User: The target is the HicB-like antitoxin of toxin-antitoxin system domain-containing protein, from bacteria.

Target sequence: MGKRKVDLKYRLEINWSPEDSCYVVNVPELPGCVTHGDSPEHAVKMAEEAIDAYIESLKARKLPVPKPMSEKQFSGKIPLRIDPVLHRDLAIKANIQGLSLNRLIEQKLKKTG

Starting antibody Fv, numbered sequentially along each chain: VH: EVQLQQSGAELVKPGASVKLSCTASGFTSPVKITHWVKQRPEQGLEWIGRIYLQFNVAKYDPKFQGKATITADTSSNTAYLQLSSLTSEDTAVYYCARGISFKYWGQGTTLTVSS VL: DIVLTQSQKFMSTSVGDRVSVTCKASQNIGSILAWYQQKPGQSPKALIYSASNRYSGVPDRFTGSGSGTDFTLTISNVQSEDLAEYFCQQFEDTPYTFGGGTKLEIK

This is the structural model for those sequences.
């Protein structure tokens, strides 16, 4: 029965547990959300049930539901603290190249990464 | 050494409430899900519900909604089954269990509802 | 609800025999089924998980088989201590229902 048509967007960590003779599922993005299954497929199904229960608990306690990393939006704003000498050097280089400081830093990060 | 220890037998009158307990010891698993099961000789085994002790969320067979309340004390690794408005149909042995395929069972608690 | 039917409520056998306890699900549950043994006056004891996997300490004479809707617990070389009631249970969907049980008597 297709009762549950859930896009599972949280990361799942599934490991065999010799002690429990089953698969244990941890949901790292939902701290403390742990369940199990007797096969990898069953473990995924049980993880969906555990996630729903975990979220239900958060809502009942009026606590925020963590967004999956896959759904997070990134503003592009990063508070940055760097060595003052490096800051000066970057500012000088940016000025020589006709770039804003942010543009120069972004260019350098693209080359490294 | 892994053990589910249940509270002792209860003899109660119709209309009363009772609270049964199930304490886990010797478990090292991070998974703390306790299930409750009712057994009557002619009715067999019935799953009542389960609770995630870690975040104290219970789910029930709809047949037991309103009759059963499952709660937990995470610090003592204990689950509770409260049964309300007791009738003769609540006379049964109640088991707690852990493990996805109920690998571990408590010893059972006999509840007798009698005038 | 998923209904599990154990069509034989009672079975009688002799030591050394081979007996099969059946369990039929009202819908496809894959292999998400367990078998239990309950001796008189005792708690259920888990025998089989995932339809066919024995728990540690369960004798080799207990064998689970089947998938989908039809499941079988086979006890080969039956021993006197196998006098018990045998239940199946499914974990595909809540409520996690049990079969009605099969009482095995040893002559």

Advisor: All structures and binding outcomes here come from prediction, not from measurement.

User: What happens with heavy Y52I and heavy K103L?

Advisor: Heavy Tyr52, in CDR-H2, hydrogen-bonds to target Glu49 and rests against Ala50 and Ala53. Heavy Lys103, in CDR-H3, hydrogen-bonds to target Ser21. The pair is predicted to be very harmful. No reliable pose emerges. Losing the polar groups or the ring's packing could be responsible, but the substitutions cannot be judged separately.

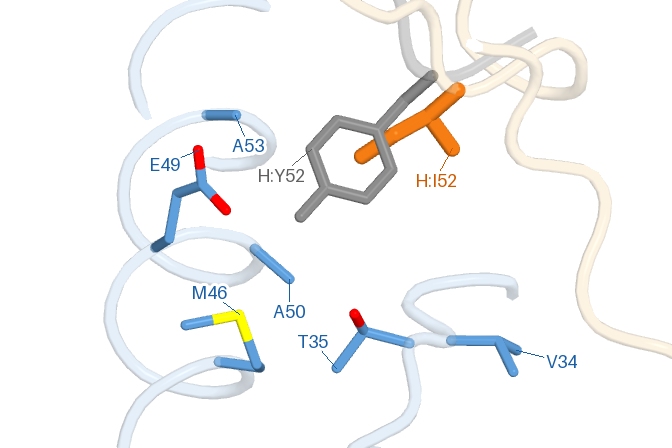
Heavy Y52I near target Glu49, Ala50 and Ala53, with the old side chain gray, the new one orange and target residues blue. Each close-up shows one of several predicted models, with close polar atoms joined by dashes; only those that persist from model to model count as bonds in the text.

User: And heavy V31R with heavy Q54M?

Advisor: Heavy Val31, in CDR-H1, lies against target strand residues Val24, Val34, Thr35 and His36, while heavy Gln54 grazes target Gly32 and Val34. The calculation strongly disfavors this mutant and cannot place it with confidence. A long, charged arginine probably fits poorly where valine nestles, though Met54 may contribute.

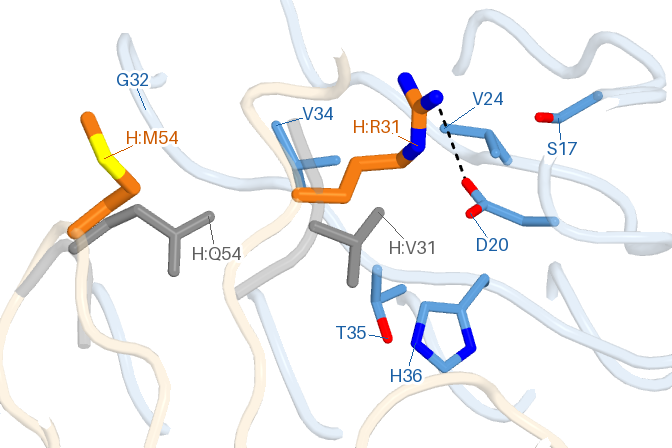
Heavy V31R and Q54M with target Val24, Gly32, Val34, Thr35 and His36.

User: What about heavy G99R?

Advisor: Heavy Gly99, in CDR-H3, only brushes target His36. The mutant is a better predicted binder and becomes the incumbent. Arg99 hydrogen-bonds to the backbone of target Asp20 and Ser21, packs against Cys22 and forms a salt bridge with Asp38, although heavy Ile100 loses its contact with target Asp38. Arginine's reach and positive charge seem to suit this acidic patch.

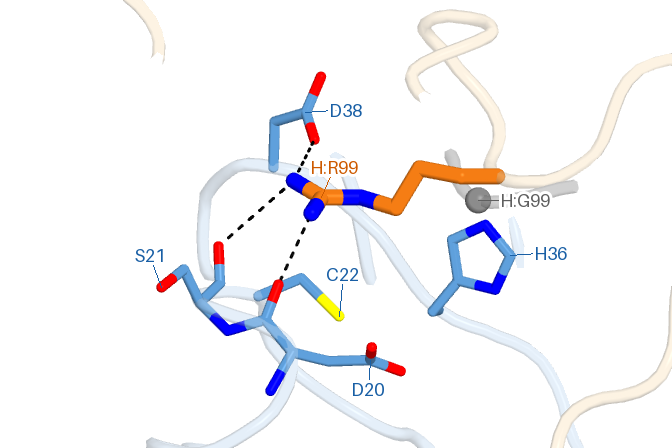
Heavy G99R beside target Asp20, Ser21, Cys22 and Asp38.

User: How do heavy R50K and light E92D fare?

Advisor: Heavy Arg50 forms a salt bridge with target Glu49, and light Glu92, in CDR-L3, forms one with target Lys45. The predicted effect is positive, and both substitutions join the incumbent. The salt bridges persist, Asp92 has a backbone hydrogen bond to target Lys45, and heavy Lys59 now reaches target Ala53 and pairs with Glu56. Smaller side chains may let the binder settle against the target helix, but neither earns the credit alone.

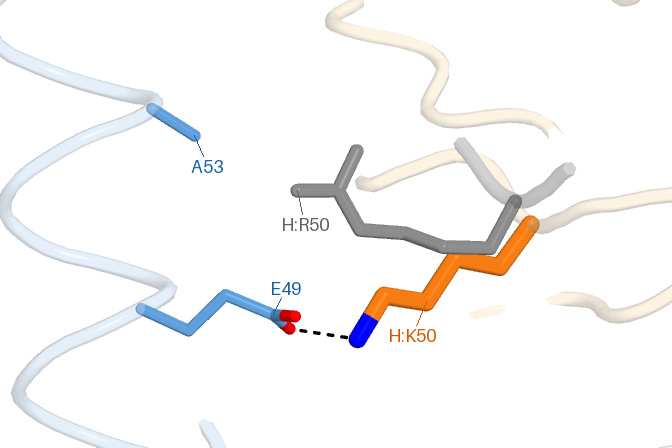
Heavy R50K near target Glu49 and Ala53.

User: What does light Y49N do?

Advisor: Light Tyr49, a framework residue, leans on target Ser21 and Asp38. This substitution is predicted to be harmful, so it is dropped. Asn49 hardly reaches either residue. Light Phe91 picks up packing against target Asp38 and His42, while heavy Ile100 loses target Gly37. Asparagine is probably too small to replace the ring.

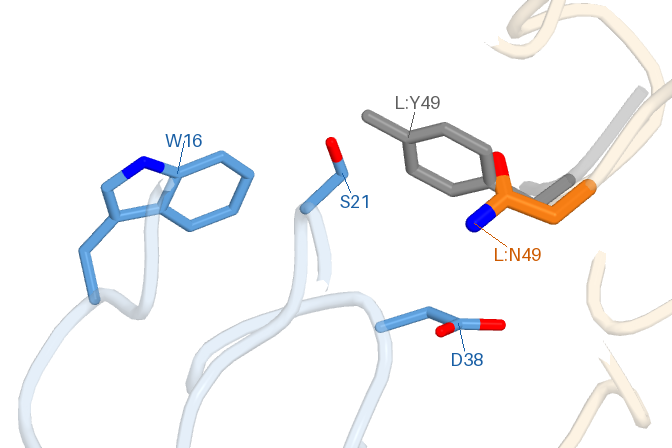
Light Y49N with target Trp16, Ser21 and Asp38.

User: Suppose we combine heavy P30T and heavy I100Q.

Advisor: Heavy Pro30 packs against target Val34. Heavy Ile100 contacts target His36, Gly37 and His42, with a backbone hydrogen bond to His36. The mutant is a poorer predicted binder than the incumbent. Thr30 only skims target Val34, and Gln100 keeps the hydrogen bond but trades target Gly37 for Met46. Heavy Arg99 loses its salt bridge, and heavy Lys103 and Tyr104 lose hydrogen bonds to target Glu19 and Asp20, respectively. Either substitution might be unsettling CDR-H3.

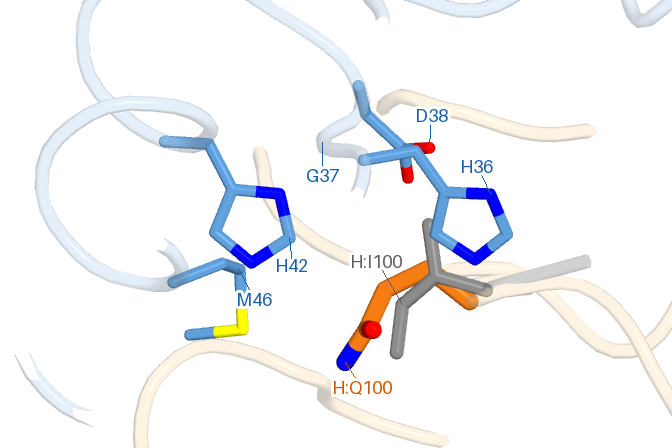
Heavy I100Q among target His36, Gly37, His42 and Met46.

User: How about heavy V57F with light G30F?

Advisor: Heavy Val57, in CDR-H2, makes glancing contact with target Ala53 and Ser57. Light Gly30 has no lasting target contact. The calculation neither favors nor disfavors the pair, so the incumbent stays. Phe57 covers target Ala53, Glu56 and Ser57, while Phe30 finds no steady partner. The added packing may be offset, since heavy Tyr52 loses its hydrogen bond to target Glu49 and heavy Lys59 leaves target Ala53.

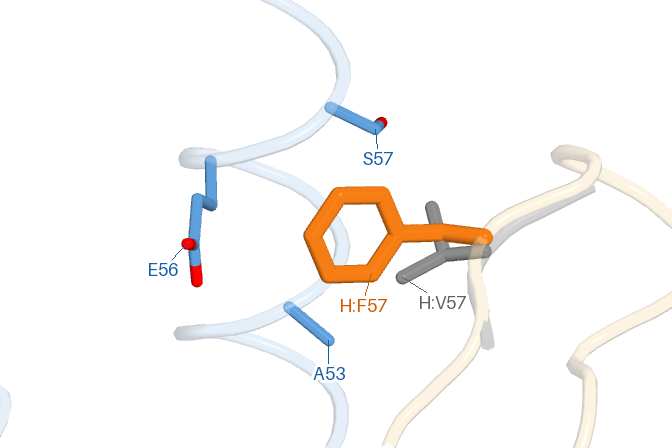
Heavy V57F beside target Ala53, Glu56 and Ser57.

User: And heavy I100D with light I32S?

Advisor: Heavy Ile100 sits against target His36, Gly37 and His42, and light Ile32, in CDR-L1, also presses on target His42. The predicted effect is strongly negative. Asp100 still touches those histidines but loses the backbone hydrogen bond, Ser32 scarcely reaches the target, and heavy Val31 slips off target Val24. Stripping hydrophobic bulk from around target His42 is a likely cause, as is placing an acid near target Asp38.

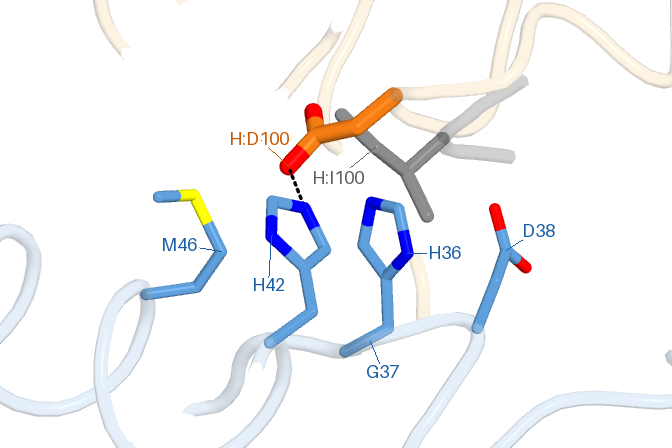
Heavy I100D with target His36, Gly37, Asp38 and His42.

User: What is the effect of light D92Y?

Advisor: Light Asp92 holds target Lys45 through a salt bridge and a backbone hydrogen bond. The substitution is predicted to be harmless, but is not kept. Tyr92 retains the hydrogen bond and lies against the lysine, suggesting that the charge is dispensable.

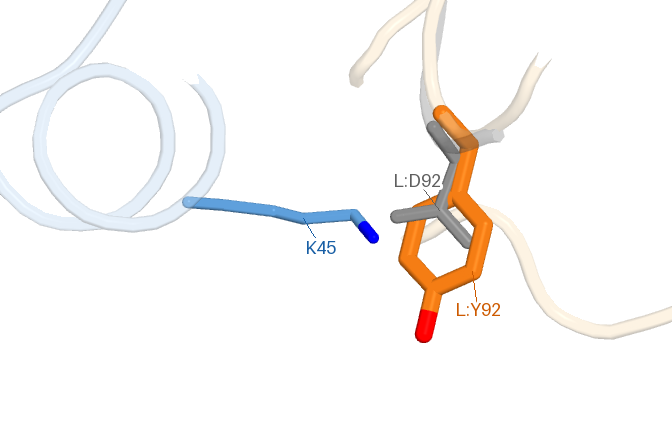
Light D92Y next to target Lys45.

User: What about heavy V57F with light F91V?

Advisor: Heavy Val57 lightly touches target Ala53 and Ser57, and light Phe91 makes a backbone hydrogen bond to target His42. This mutant is favored by the calculation and becomes the incumbent. Val91 keeps that bond, while Phe57 brings the same contact gains and losses as before. Since V57F was neutral alongside light G30F, Val91 or the combination may matter, but the contacts do not show why.

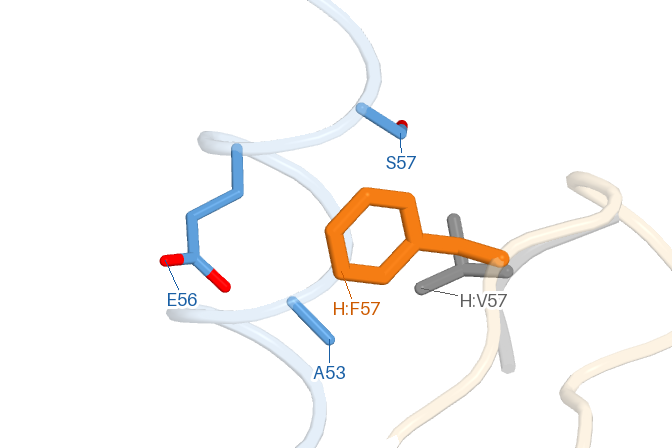
Heavy V57F against target Ala53, Glu56 and Ser57.

User: How do heavy K103R and light T94N compare?

Advisor: Heavy Lys103 hydrogen-bonds to the backbone of target Glu19, and light Thr94 grazes target Glu49. The predicted effect is neutral, leaving the incumbent in place. Arg103 preserves the bond, and Asn94 adds one to target Glu49, which perhaps gains little over bonding to water.

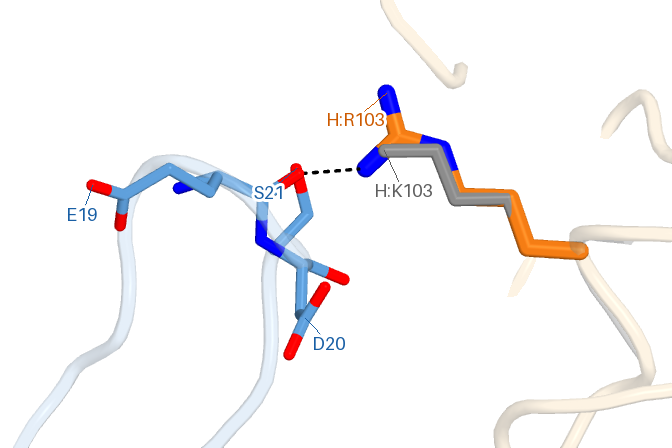
Heavy K103R near target Glu19, Asp20 and Ser21.

User: And light Y49F with light D93E?

Advisor: Light Tyr49 packs against target Ser21 and Asp38, while light Asp93 is at the fringe of target Lys45. The pair is predicted to be harmless and is not adopted. Phe49 packs as tyrosine does, and Glu93 stays peripheral. Given the asparagine result, the ring seems to matter more than its hydroxyl.

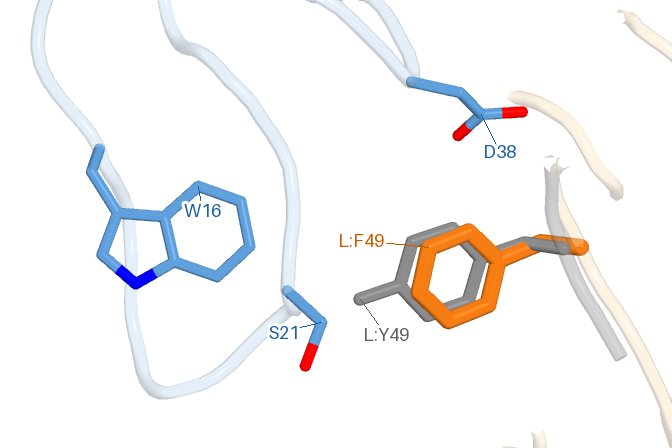
Light Y49F with target Trp16, Ser21 and Asp38.

User: What happens with heavy R99Y?

Advisor: Heavy Arg99 bonds to the backbone of target Asp20 and Ser21 and pairs with Asp38. The calculation disfavors the substitution, so arginine stays. Tyr99 hydrogen-bonds to target Asp20 and packs against it and His36, but the salt bridge disappears. Heavy Lys103 shifts from target Glu19 to Asp20, and heavy Tyr104 loses its hydrogen bond. Bulk apparently cannot replace arginine's charge and hydrogen-bond donors.

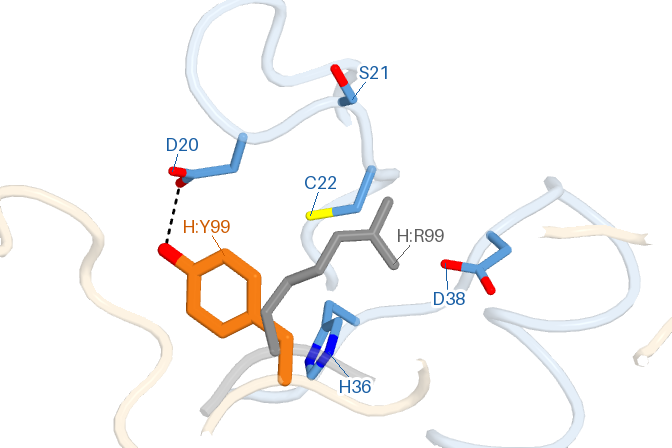
Heavy R99Y among target Asp20, Ser21, His36 and Asp38.

User: What about light S50K with light T94L?

Advisor: Light Ser50, in CDR-L2, brushes target Asp38, and light Thr94 brushes target Glu49. The mutant is about an equal predicted binder, so the incumbent stands. Lys50 packs against target Asp38 without a salt bridge, and Leu94 against target Glu49. Light Asp93 also ends up near that glutamate, and repulsion may cancel any gain.

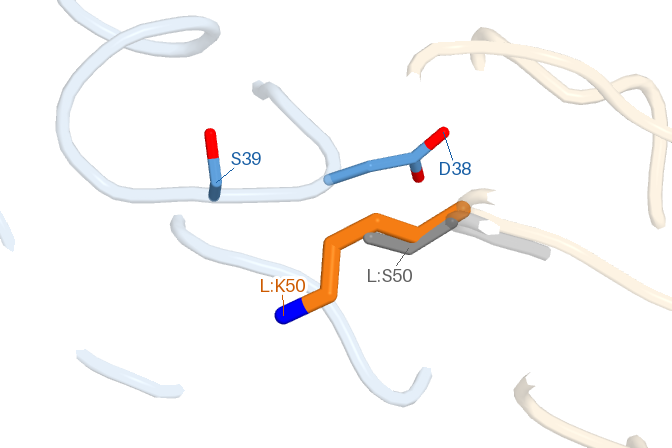
Light S50K near target Asp38 and Ser39.

User: And light Y49F with light D92A?

Advisor: Light Tyr49 rests on target Ser21 and Asp38, and light Asp92 has its salt bridge and backbone hydrogen bond with target Lys45. The predicted effect is neutral, and neither substitution is kept. Phe49 preserves the packing. Ala92 gives up those bonds, only skimming target His42, Lys45 and Met46, and heavy Ser29 loses its hydrogen bond to target Asp20. The link to target Lys45 again appears to contribute little.

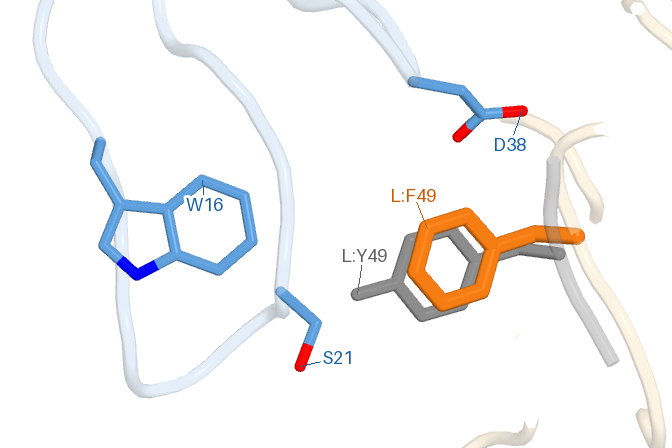
Light Y49F beside target Trp16, Ser21 and Asp38.

User: Which design is best overall?

Advisor: The incumbent carrying heavy R50K, V57F and G99R with light F91V and E92D. It is a far better predicted binder than the start, with a confidently modelled interface.

Its sequence is: VH: EVQLQQSGAELVKPGASVKLSCTASGFTSPVKITHWVKQRPEQGLEWIGKIYLQFNFAKYDPKFQGKATITADTSSNTAYLQLSSLTSEDTAVYYCARRISFKYWGQGTTLTVSS VL: DIVLTQSQKFMSTSVGDRVSVTCKASQNIGSILAWYQQKPGQSPKALIYSASNRYSGVPDRFTGSGSGTDFTLTISNVQSEDLAEYFCQQVDDTPYTFGGGTKLEIK

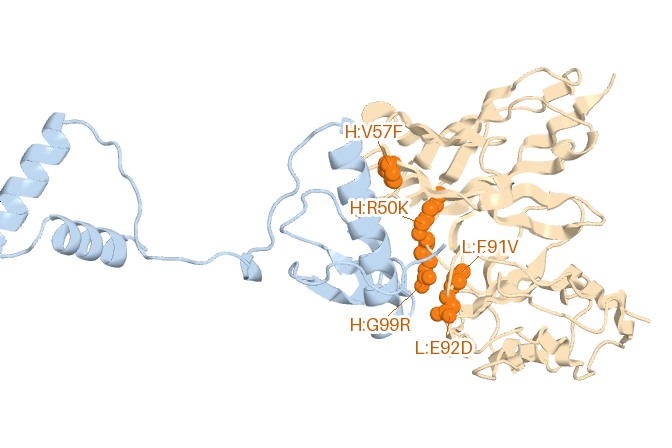
The final complex, with the target pale blue, the binder pale orange and side chains that differ from the start as orange spheres.

User: What does this target want from a binder?

Advisor: The predictions favor arginine at heavy 99, facing target Asp20, Ser21 and Asp38, and an aromatic ring at light 49 alongside. On the target helix, they favor a design with heavy Lys50 and Lys59 pairing with Glu49 and Glu56, and heavy Tyr52, Phe55 and Phe57 gathered around Ala53. Hydrophobic heavy Pro30, Val31 and Ile100 and light Ile32 cover the target's strands and His42, with valine at light 91 nearby. Light 92, 93 and 94 look tolerant.

The calculation disfavors tyrosine or glycine in place of heavy Arg99, and asparagine at light 49. Polar or charged replacements in the hydrophobic group also look best avoided, as does removing heavy Tyr52 together with Lys103, though that evidence comes only from paired substitutions.